The target is a cupin type-2 domain-containing protein.

Target sequence: MAAQVFLKRGCVVASHRHESEQLTYILEGSLEFTLPSGKVRVGEGQVLVIPSNMEHGAMALEDTLDLDIFSPIREGWLTGQDHYLRRER

Starting antibody Fv, numbered sequentially along each chain: VH: QVQLVQSGAEVKKPGASVKVSCKASGYTFTYSAISWVRQAPGQGIEWMGWIIDYAGFANYAQKVQGRVTMTTDRSTSTAYMDLRSLRSDDTAVYYCARAPSLGPLVINLDNPLDVWGQGTTVTVSS VL: DVVMTQSPLSLPVTLGQPASISCRSSQSLLRKNGDNLLNWFQQRPGQSPRRLIYKASNRASGVPDRFSGSGSGTDFTLKISRVEAEDVGFYYCMQTRQLPYTFGGGTKVEIK

In silico complex, binder last:
Amino acid sequence: MAAQVFLKRGCVVASHRHESEQLTYILEGSLEFTLPSGKVRVGEGQVLVIPSNMEHGAMALEDTLDLDIFSPIREGWLTGQDHYLRRER
Amino acid sequence: QVQLVQSGAEVKKPGASVKVSCKASGYTFTYSAISWVRQAPGQGIEWMGWIIDYAGFANYAQKVQGRVTMTTDRSTSTAYMDLRSLRSDDTAVYYCARAPSLGPLVINLDNPLDVWGQGTTVTVSS
Amino acid sequence: DVVMTQSPLSLPVTLGQPASISCRSSQSLLRKNGDNLLNWFQQRPGQSPRRLIYKASNRASGVPDRFSGSGSGTDFTLKISRVEAEDVGFYYCMQTRQLPYTFGGGTKVEIK
């Protein structure tokens, strides 16, 4: 399953984990991910792979458009809720 | 040492299919990306698409969309390009080439094609 | 699709002299972060292409310092400061600013 996600600069995605493997392809902008191994910046034209059940959080370093791909399909996406599109203060 | 080794030359008739293999060694193939390009005799280079070793995620050039399928086999560290409904203008040398890694989980698609396979000549003729 | 136009198509050179190849894109290759997504490749006779330059001006590992790239936006140049016999072959630019990736038509470098 694939979805485009827009994150306003400063938006924080709280640390979480899920059974699905995740691929995040940054189309515009950049994210700083917090992984068990430390922080990693992922910018335009780069892809981060998140293995099954790896804890991860992220912060948008600038307005960011990314493509998220999950295998198998993440249940939250099946319900039609796209929480990544909501702006946070 | 990083290396991509491709399958041997193929001669095909129009309407047939060809599947070219690209075996990677000297680096971690899991979650990596491979591009496929081709070069017709006496011609320039044409990008056909890339595949990431993750759930078959691929992006194909429009010109070959619908006729090409790219796959990976993680257990053998091998990428494949299957081109169907061959035409004489598909005659070319086909190359695989990888995207470099910026870390164990990060792929750089902006600066691709840092290591190339040796090429596979595919000839399509009546 | 981004159209990449190289000039010249053929470049006869004298050993030890400089050579210059131009590449022009139909759209800007500049990202907001300042990167110019233009690559240069060399293909020696009978060989696979090899990457020389990425992000317009960065030499790839193992590439001699006589190769340099410059330019921004839509206009880019590959220079060889002092041509050697092993530099004979075809040179291609390629953009990665957007899909599909597209190559220039190539420049043949040959010794006079």

Every structure and binding outcome here comes from computation, and none from measurement.

## Mutant 1: three loops

VH Phe57→Tyr + VH Leu109→Trp + VL Arg31→His is strongly disfavored by the calculation. In the starting design, VH Phe57 rests on target Leu23, Leu67 and Ile69, VH Leu109 on target Tyr25 and Val47, and VL Arg31 forms a salt bridge with target Glu44. The mutant cannot be placed reliably, so its contacts are unknown and no single change can be blamed. The starting design remains the running best.

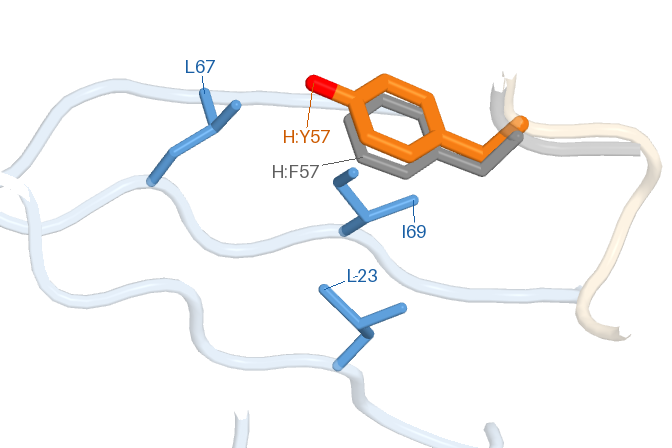
VH Phe57→Tyr laid onto the earlier pose by target Leu23, Leu67 and Ile69, with the old side chain gray, the new one orange and the target blue. These views use one predicted model apiece and draw its polar contacts as dashes; the discussion ignores those that don't recur across predictions.

## Mutant 2: CDR-L1

With VL Lys32→Arg, predicted affinity rises. The lysine has no lasting target contact, whereas arginine forms a salt bridge with target Glu28. Both are positive, but arginine's longer reach and broad guanidinium group probably suit this carboxylate better. Although VH Tyr31 loses its hydrogen bond to target Glu21, the mutant becomes the running best.

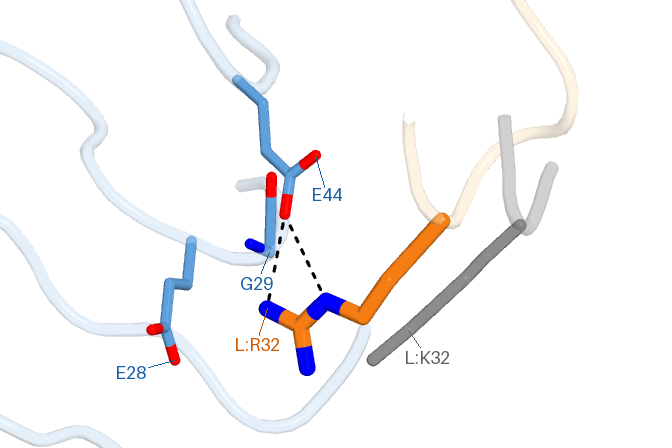
VL Lys32→Arg with target Glu28, Gly29 and Glu44.

## Mutant 3: CDR-H1

VH Ala33→Val is favored by the calculation and is carried forward. Neither residue touches the target consistently, so contacts do not explain the gain. The branched valine may help support the loop.

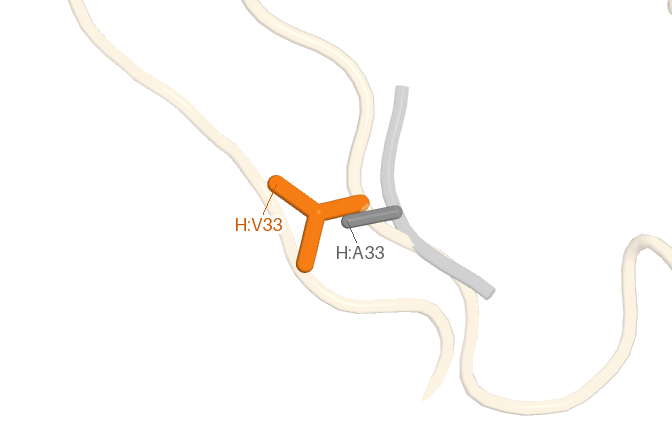
VH Ala33→Val, with no target residue close enough to draw.

## Mutant 4: CDR-H2

Predicted affinity falls with VH Ile52→Trp. Isoleucine touches target Leu23, and tryptophan reaches Val47 as well. However, the pose shifts and VH Ile107 loses its own packing against target Val47. The bulky ring seems to displace a neighbor from that surface, and the change is dropped.

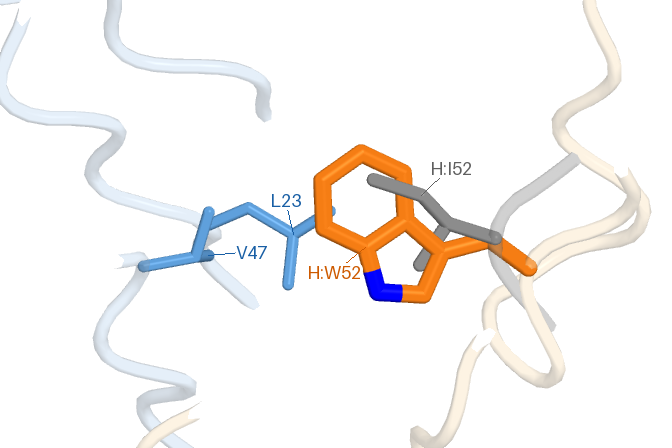
VH Ile52→Trp with target Leu23 and Val47.

## Mutant 5: CDR-H3

VH Leu105→Phe is computed to be unfavorable. Both residues make a backbone hydrogen bond with target Val49 and lie against Pro51 and Met54, but only leucine also packs against Val49 here. A flat, rigid ring may fit this hydrophobic patch less closely, so leucine stays.

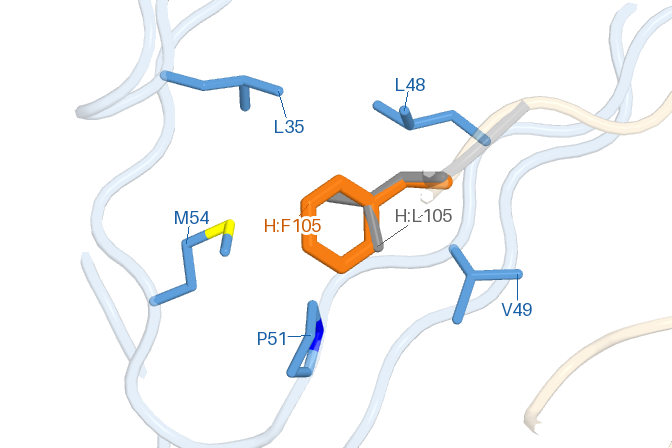
VH Leu105→Phe among target Leu35, Leu48, Val49, Pro51 and Met54.

## Mutant 6: CDR-H3 and CDR-L1

For VH Ala99→Ser + VH Pro112→Asp + VL Asp35→Glu, predicted affinity is higher. None of these positions holds a target contact before or after, yet the pose moves. VH Tyr54 gains a hydrogen bond to target Glu21, and both it and VH Phe57 reach target Trp77, while VH Ile52 leaves target Leu23. The effect appears indirect and cannot be assigned to one change. All three enter the running best.

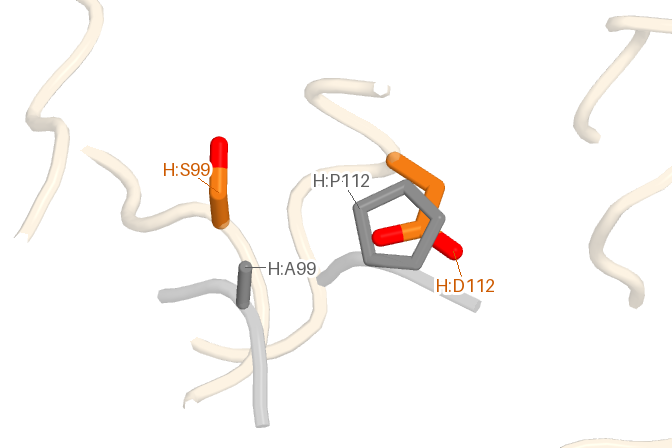
VH Ala99→Ser and VH Pro112→Asp, with no target residue near enough to show.

## Mutant 7: CDR-H2

VH Tyr54→Phe lowers predicted affinity. Tyrosine hydrogen-bonds to target Glu21 while packing against Glu21, Leu23, Pro72 and Trp77. Phenylalanine lacks the hydroxyl and makes no such bond. In a shifted pose it keeps Glu21 and Leu23 as neighbors but trades the others for Gln22, Val49, Ile69 and Ser71. The hydroxyl probably helps position the ring, and tyrosine is retained.

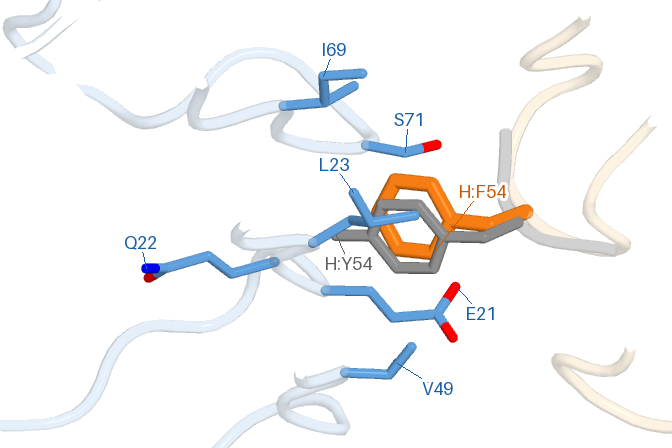
VH Tyr54→Phe, the old binder laid onto the new pose, with target Glu21, Gln22, Leu23, Val49, Ile69 and Ser71.

## Mutant 8: CDR-H1

The calculation favors VH Thr30→Arg, which joins the running best. Neither side chain makes a persistent target contact, but the pose changes. VH Tyr54 and VH Phe57 leave target Trp77, VH Phe57 gains target Ile73 and Glu75, and VH Trp50 moves from target Leu85 to Thr79. The added positive charge may complement this acidic surface from a distance, though no contact demonstrates that.

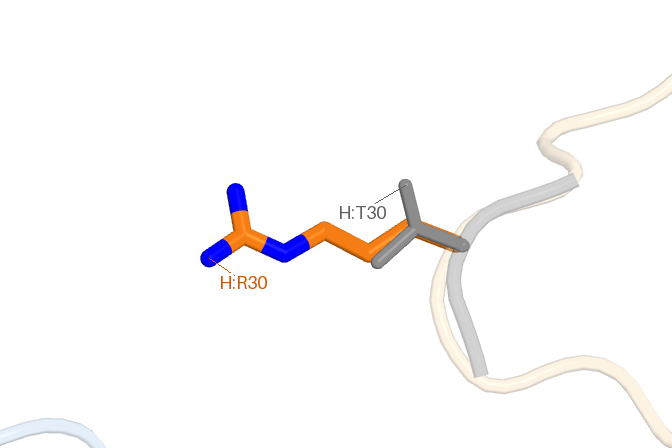
VH Thr30→Arg, with no target residue within drawing range.

## Mutant 9: CDR-H2

Predicted affinity is about the same with VH Phe57→Trp. Either ring lies against target Ile73, Arg74, Glu75 and Leu78, where a loop runs into a helix. The site apparently has room for a larger aromatic but offers it nothing extra. The running best keeps phenylalanine.

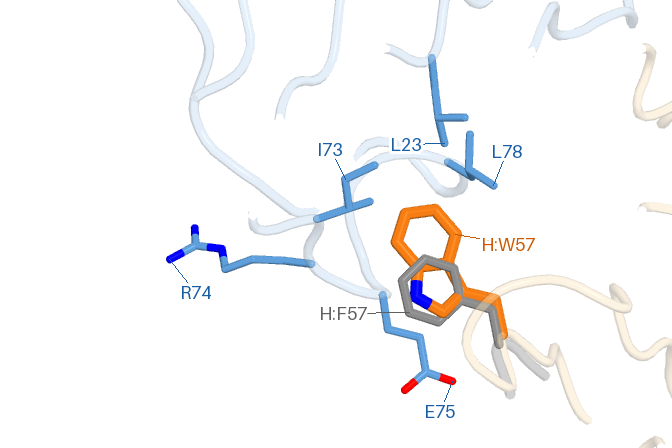
VH Phe57→Trp with target Leu23, Ile73, Arg74, Glu75 and Leu78.

## Mutant 10: CDR-H2 and CDR-H3

With VH Tyr54→Met + VH Phe57→Ser + VH Leu105→Phe, predicted affinity falls sharply, and the set is discarded. As the pose shifts, methionine still touches target Glu21 and Leu23 but loses tyrosine's hydrogen bond. Serine gives up the whole Ile73–Leu78 patch and only grazes target Ile69. VH Phe105 keeps leucine's contacts, though it was unfavorable alone. Losing both CDR-H2 rings plausibly adds to the cost, but the shares cannot be separated.

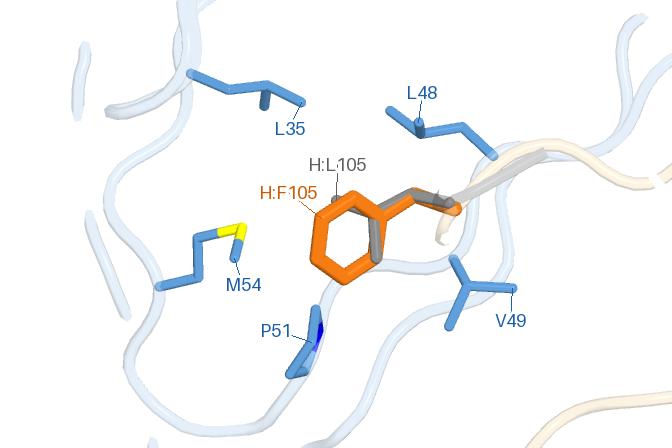
VH Leu105→Phe with target Leu35, Leu48, Val49, Pro51 and Met54.

## Mutant 11: CDR-H3

VH Asp110→Asn leaves predicted affinity essentially unchanged. Aspartate only brushes target Glu44 and Gly45. Asparagine, whose amide can donate a hydrogen bond, bonds to the Glu44 backbone and packs against Gly45. Meanwhile VL Asn33 loses contact with target Glu44, perhaps canceling the gain. The change is not adopted.

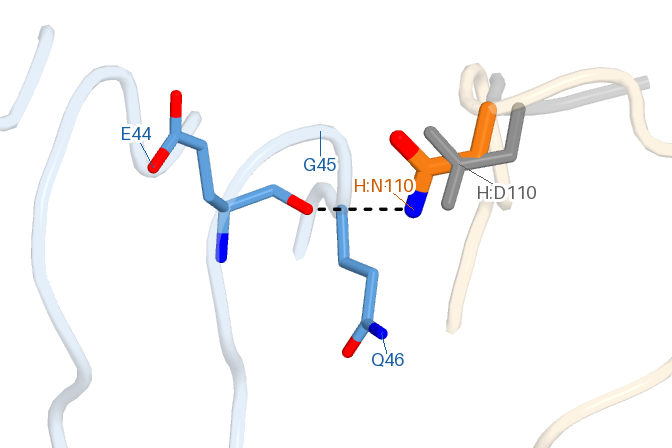
VH Asp110→Asn beside target Glu44, Gly45 and Gln46.

## Mutant 12: CDR-H2

VH Trp50→Leu is disfavored by the calculation. Tryptophan rests on target Thr79, whereas the smaller leucine meets Trp77 in a shifted pose, and VH Tyr54 loses target Ile73. The broad indole may help hold CDR-H2 in place against this region. Tryptophan stays.

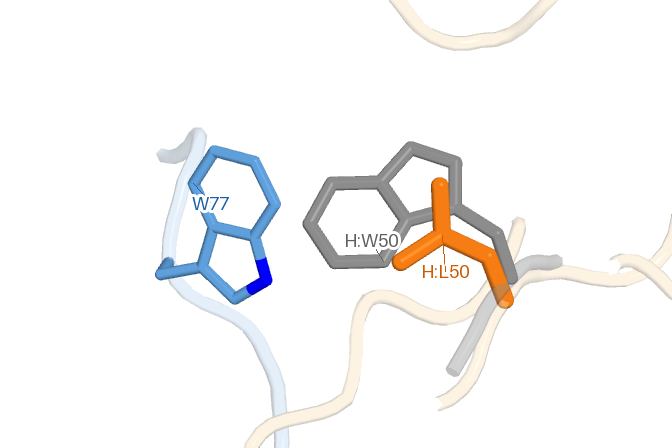
VH Trp50→Leu by target Trp77, with the old binder laid onto the new pose.

## Mutant 13: CDR-H2 and CDR-H3

Predicted affinity is far lower for VH Tyr54→Asp + VH Ala58→Pro + VH Leu102→Thr. Aspartate keeps none of tyrosine's contacts with target Glu21, Leu23 and Ile73, and Glu21 may repel it. Proline loses alanine's faint contact with target Glu75, while threonine scarcely reaches target Gln46, which leucine packs against. The pose also moves. Any of the three could contribute, and none is kept.

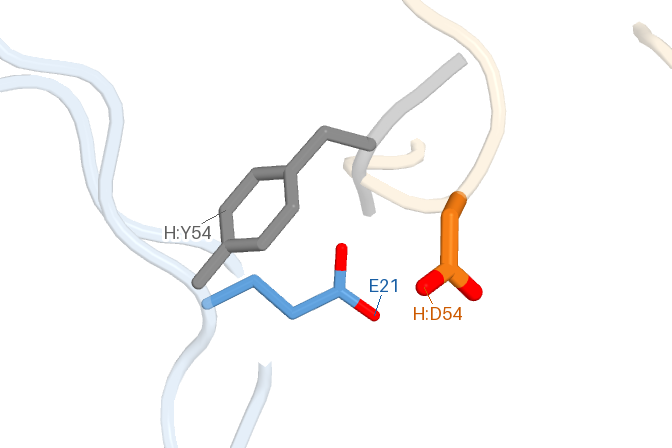
VH Tyr54→Asp near target Glu21, with the old binder laid onto the new pose.

## Mutant 14: CDR-L3

VL Leu99→Tyr is computed to be unfavorable and is set aside. Leucine sits against target Thr79, but tyrosine only skims target Tyr25. The pose shifts, VH Trp50 also leaves Thr79, and VL Arg31 trades its salt bridge with target Glu44 for a backbone hydrogen bond. The larger side chain may disturb the fit around it.

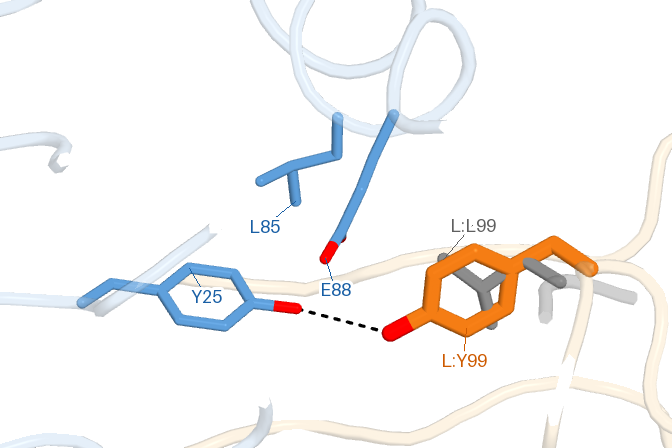
VL Leu99→Tyr, the old binder laid onto the new pose, with target Tyr25, Leu85 and Glu88.

## Mutant 15: CDR-L3

The calculation is roughly neutral on VL Leu99→Ala. Alanine gives up the contact with target Thr79, while VL Arg31 gains a hydrogen bond to the backbone of target Glu44. Together with the tyrosine result, this suggests that avoiding bulk here matters more than touching Thr79. Leucine remains in the running best.

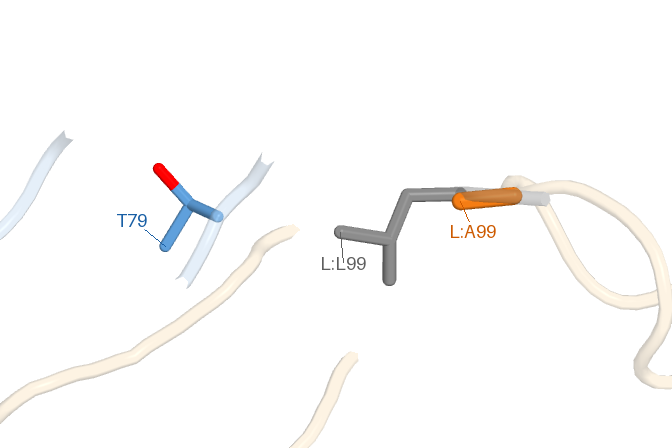
VL Leu99→Ala next to target Thr79.

## Mutant 16: CDR-H1

With VH Tyr31→Glu, predicted affinity falls. Tyrosine packs against target Val49, whereas glutamate finds no stable partner. The pose shifts, and VH Tyr54 and VH Phe57 both lose target Ile73. Removing a hydrophobic contact and placing negative charge near target Glu21 are both plausible costs. The change is rejected.

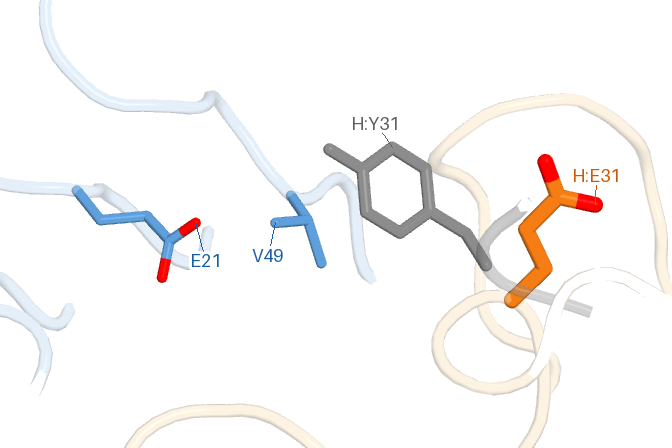
VH Tyr31→Glu with target Glu21 and Val49.

## Mutant 17: three loops

VH Tyr54→Leu + VH Pro104→Ala + VL Arg32→Lys is strongly disfavored by the calculation. Leucine still touches target Glu21 and Leu23 but loses the hydrogen bond and Ile73. VH position 104 has no regular contact either way. Lysine leaves target Glu28 and barely reaches Glu62, reversing an earlier favorable change. In the shifted pose VH Arg30 gains a salt bridge with target Glu21, which evidently does not compensate. The running best stands.

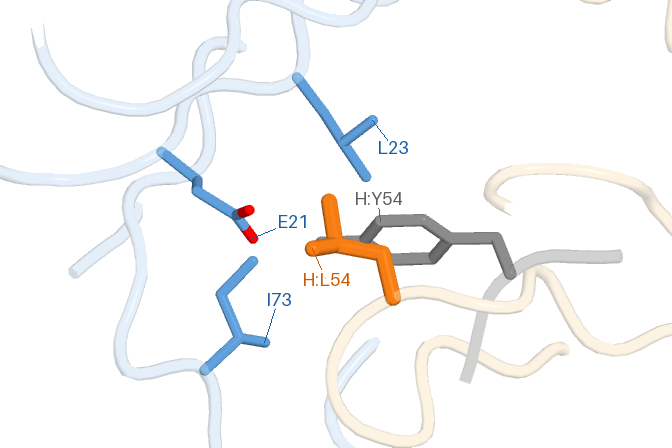
VH Tyr54→Leu with target Glu21, Leu23 and Ile73.

## Mutant 18: CDR-H3

Predicted affinity is lower with VH Leu109→Phe. The backbone hydrogen bond to target Gly45 and the packing against Val47 survive, but the ring exchanges target Tyr25 for Leu78. VL Arg31 also loses its salt bridge with target Glu44. Leucine seems to fit this spot with less disturbance and is kept.

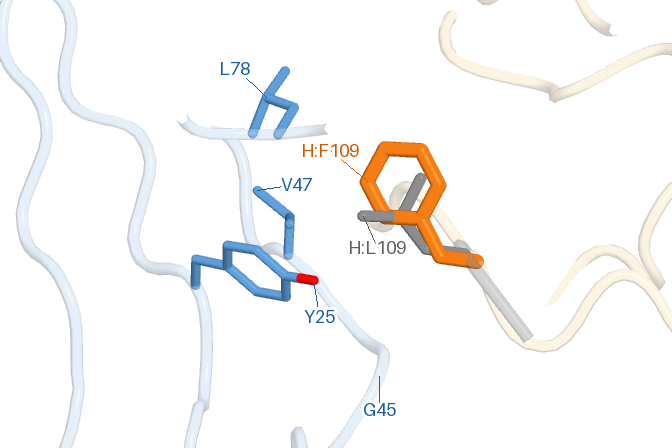
VH Leu109→Phe with target Tyr25, Gly45, Val47 and Leu78.

## What the target wants

The best design overall is mutant 8, with a confidently modelled interface and a predicted affinity far above that of the start. It carries VH Thr30→Arg + VH Ala33→Val + VH Ala99→Ser + VH Pro112→Asp + VL Lys32→Arg + VL Asp35→Glu.

Final sequence: VH: QVQLVQSGAEVKKPGASVKVSCKASGYTFRYSVISWVRQAPGQGIEWMGWIIDYAGFANYAQKVQGRVTMTTDRSTSTAYMDLRSLRSDDTAVYYCARSPSLGPLVINLDNDLDVWGQGTTVTVSS VL: DVVMTQSPLSLPVTLGQPASISCRSSQSLLRRNGENLLNWFQQRPGQSPRRLIYKASNRASGVPDRFSGSGSGTDFTLKISRVEAEDVGFYYCMQTRQLPYTFGGGTKVEIK

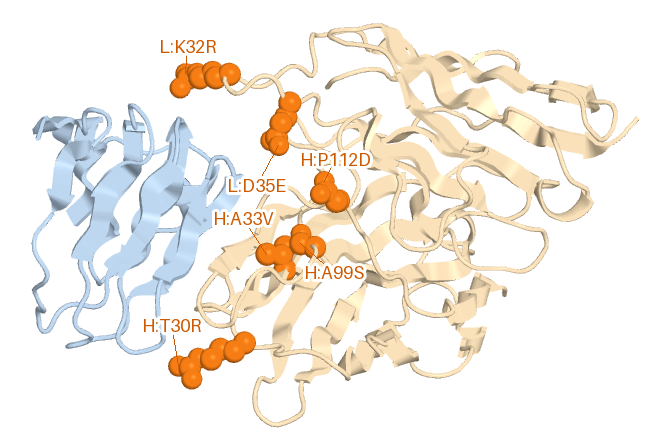
The final complex, with the target pale blue, the binder pale orange and side chains that differ from the start as orange spheres.

The predictions favor a CDR-H3 that runs along a target strand, with VH Leu105, Ile107 and Leu109 making backbone hydrogen bonds to target Val49, Val47 and Gly45, respectively. Aliphatic side chains suit this stretch, and phenylalanine is disfavored at both VH 105 and VH 109.

Aromatics are favored elsewhere: VH Tyr31 on target Val49, VH Trp50 on target Thr79, and phenylalanine or tryptophan at VH 57 on target Ile73, Arg74, Glu75 and Leu78. VH 54 does best as tyrosine, combining packing with a hydrogen bond to target Glu21. In the light chain, VL Arg31 and VL Arg32 meet the acidic target residues Glu44 and Glu28.

The calculations argue against large rings at VH 52 and VL 99, and against trading tyrosines for acidic residues near target Glu21. They also reward attention to neighboring positions, since five of the six retained changes make no steady target contact themselves.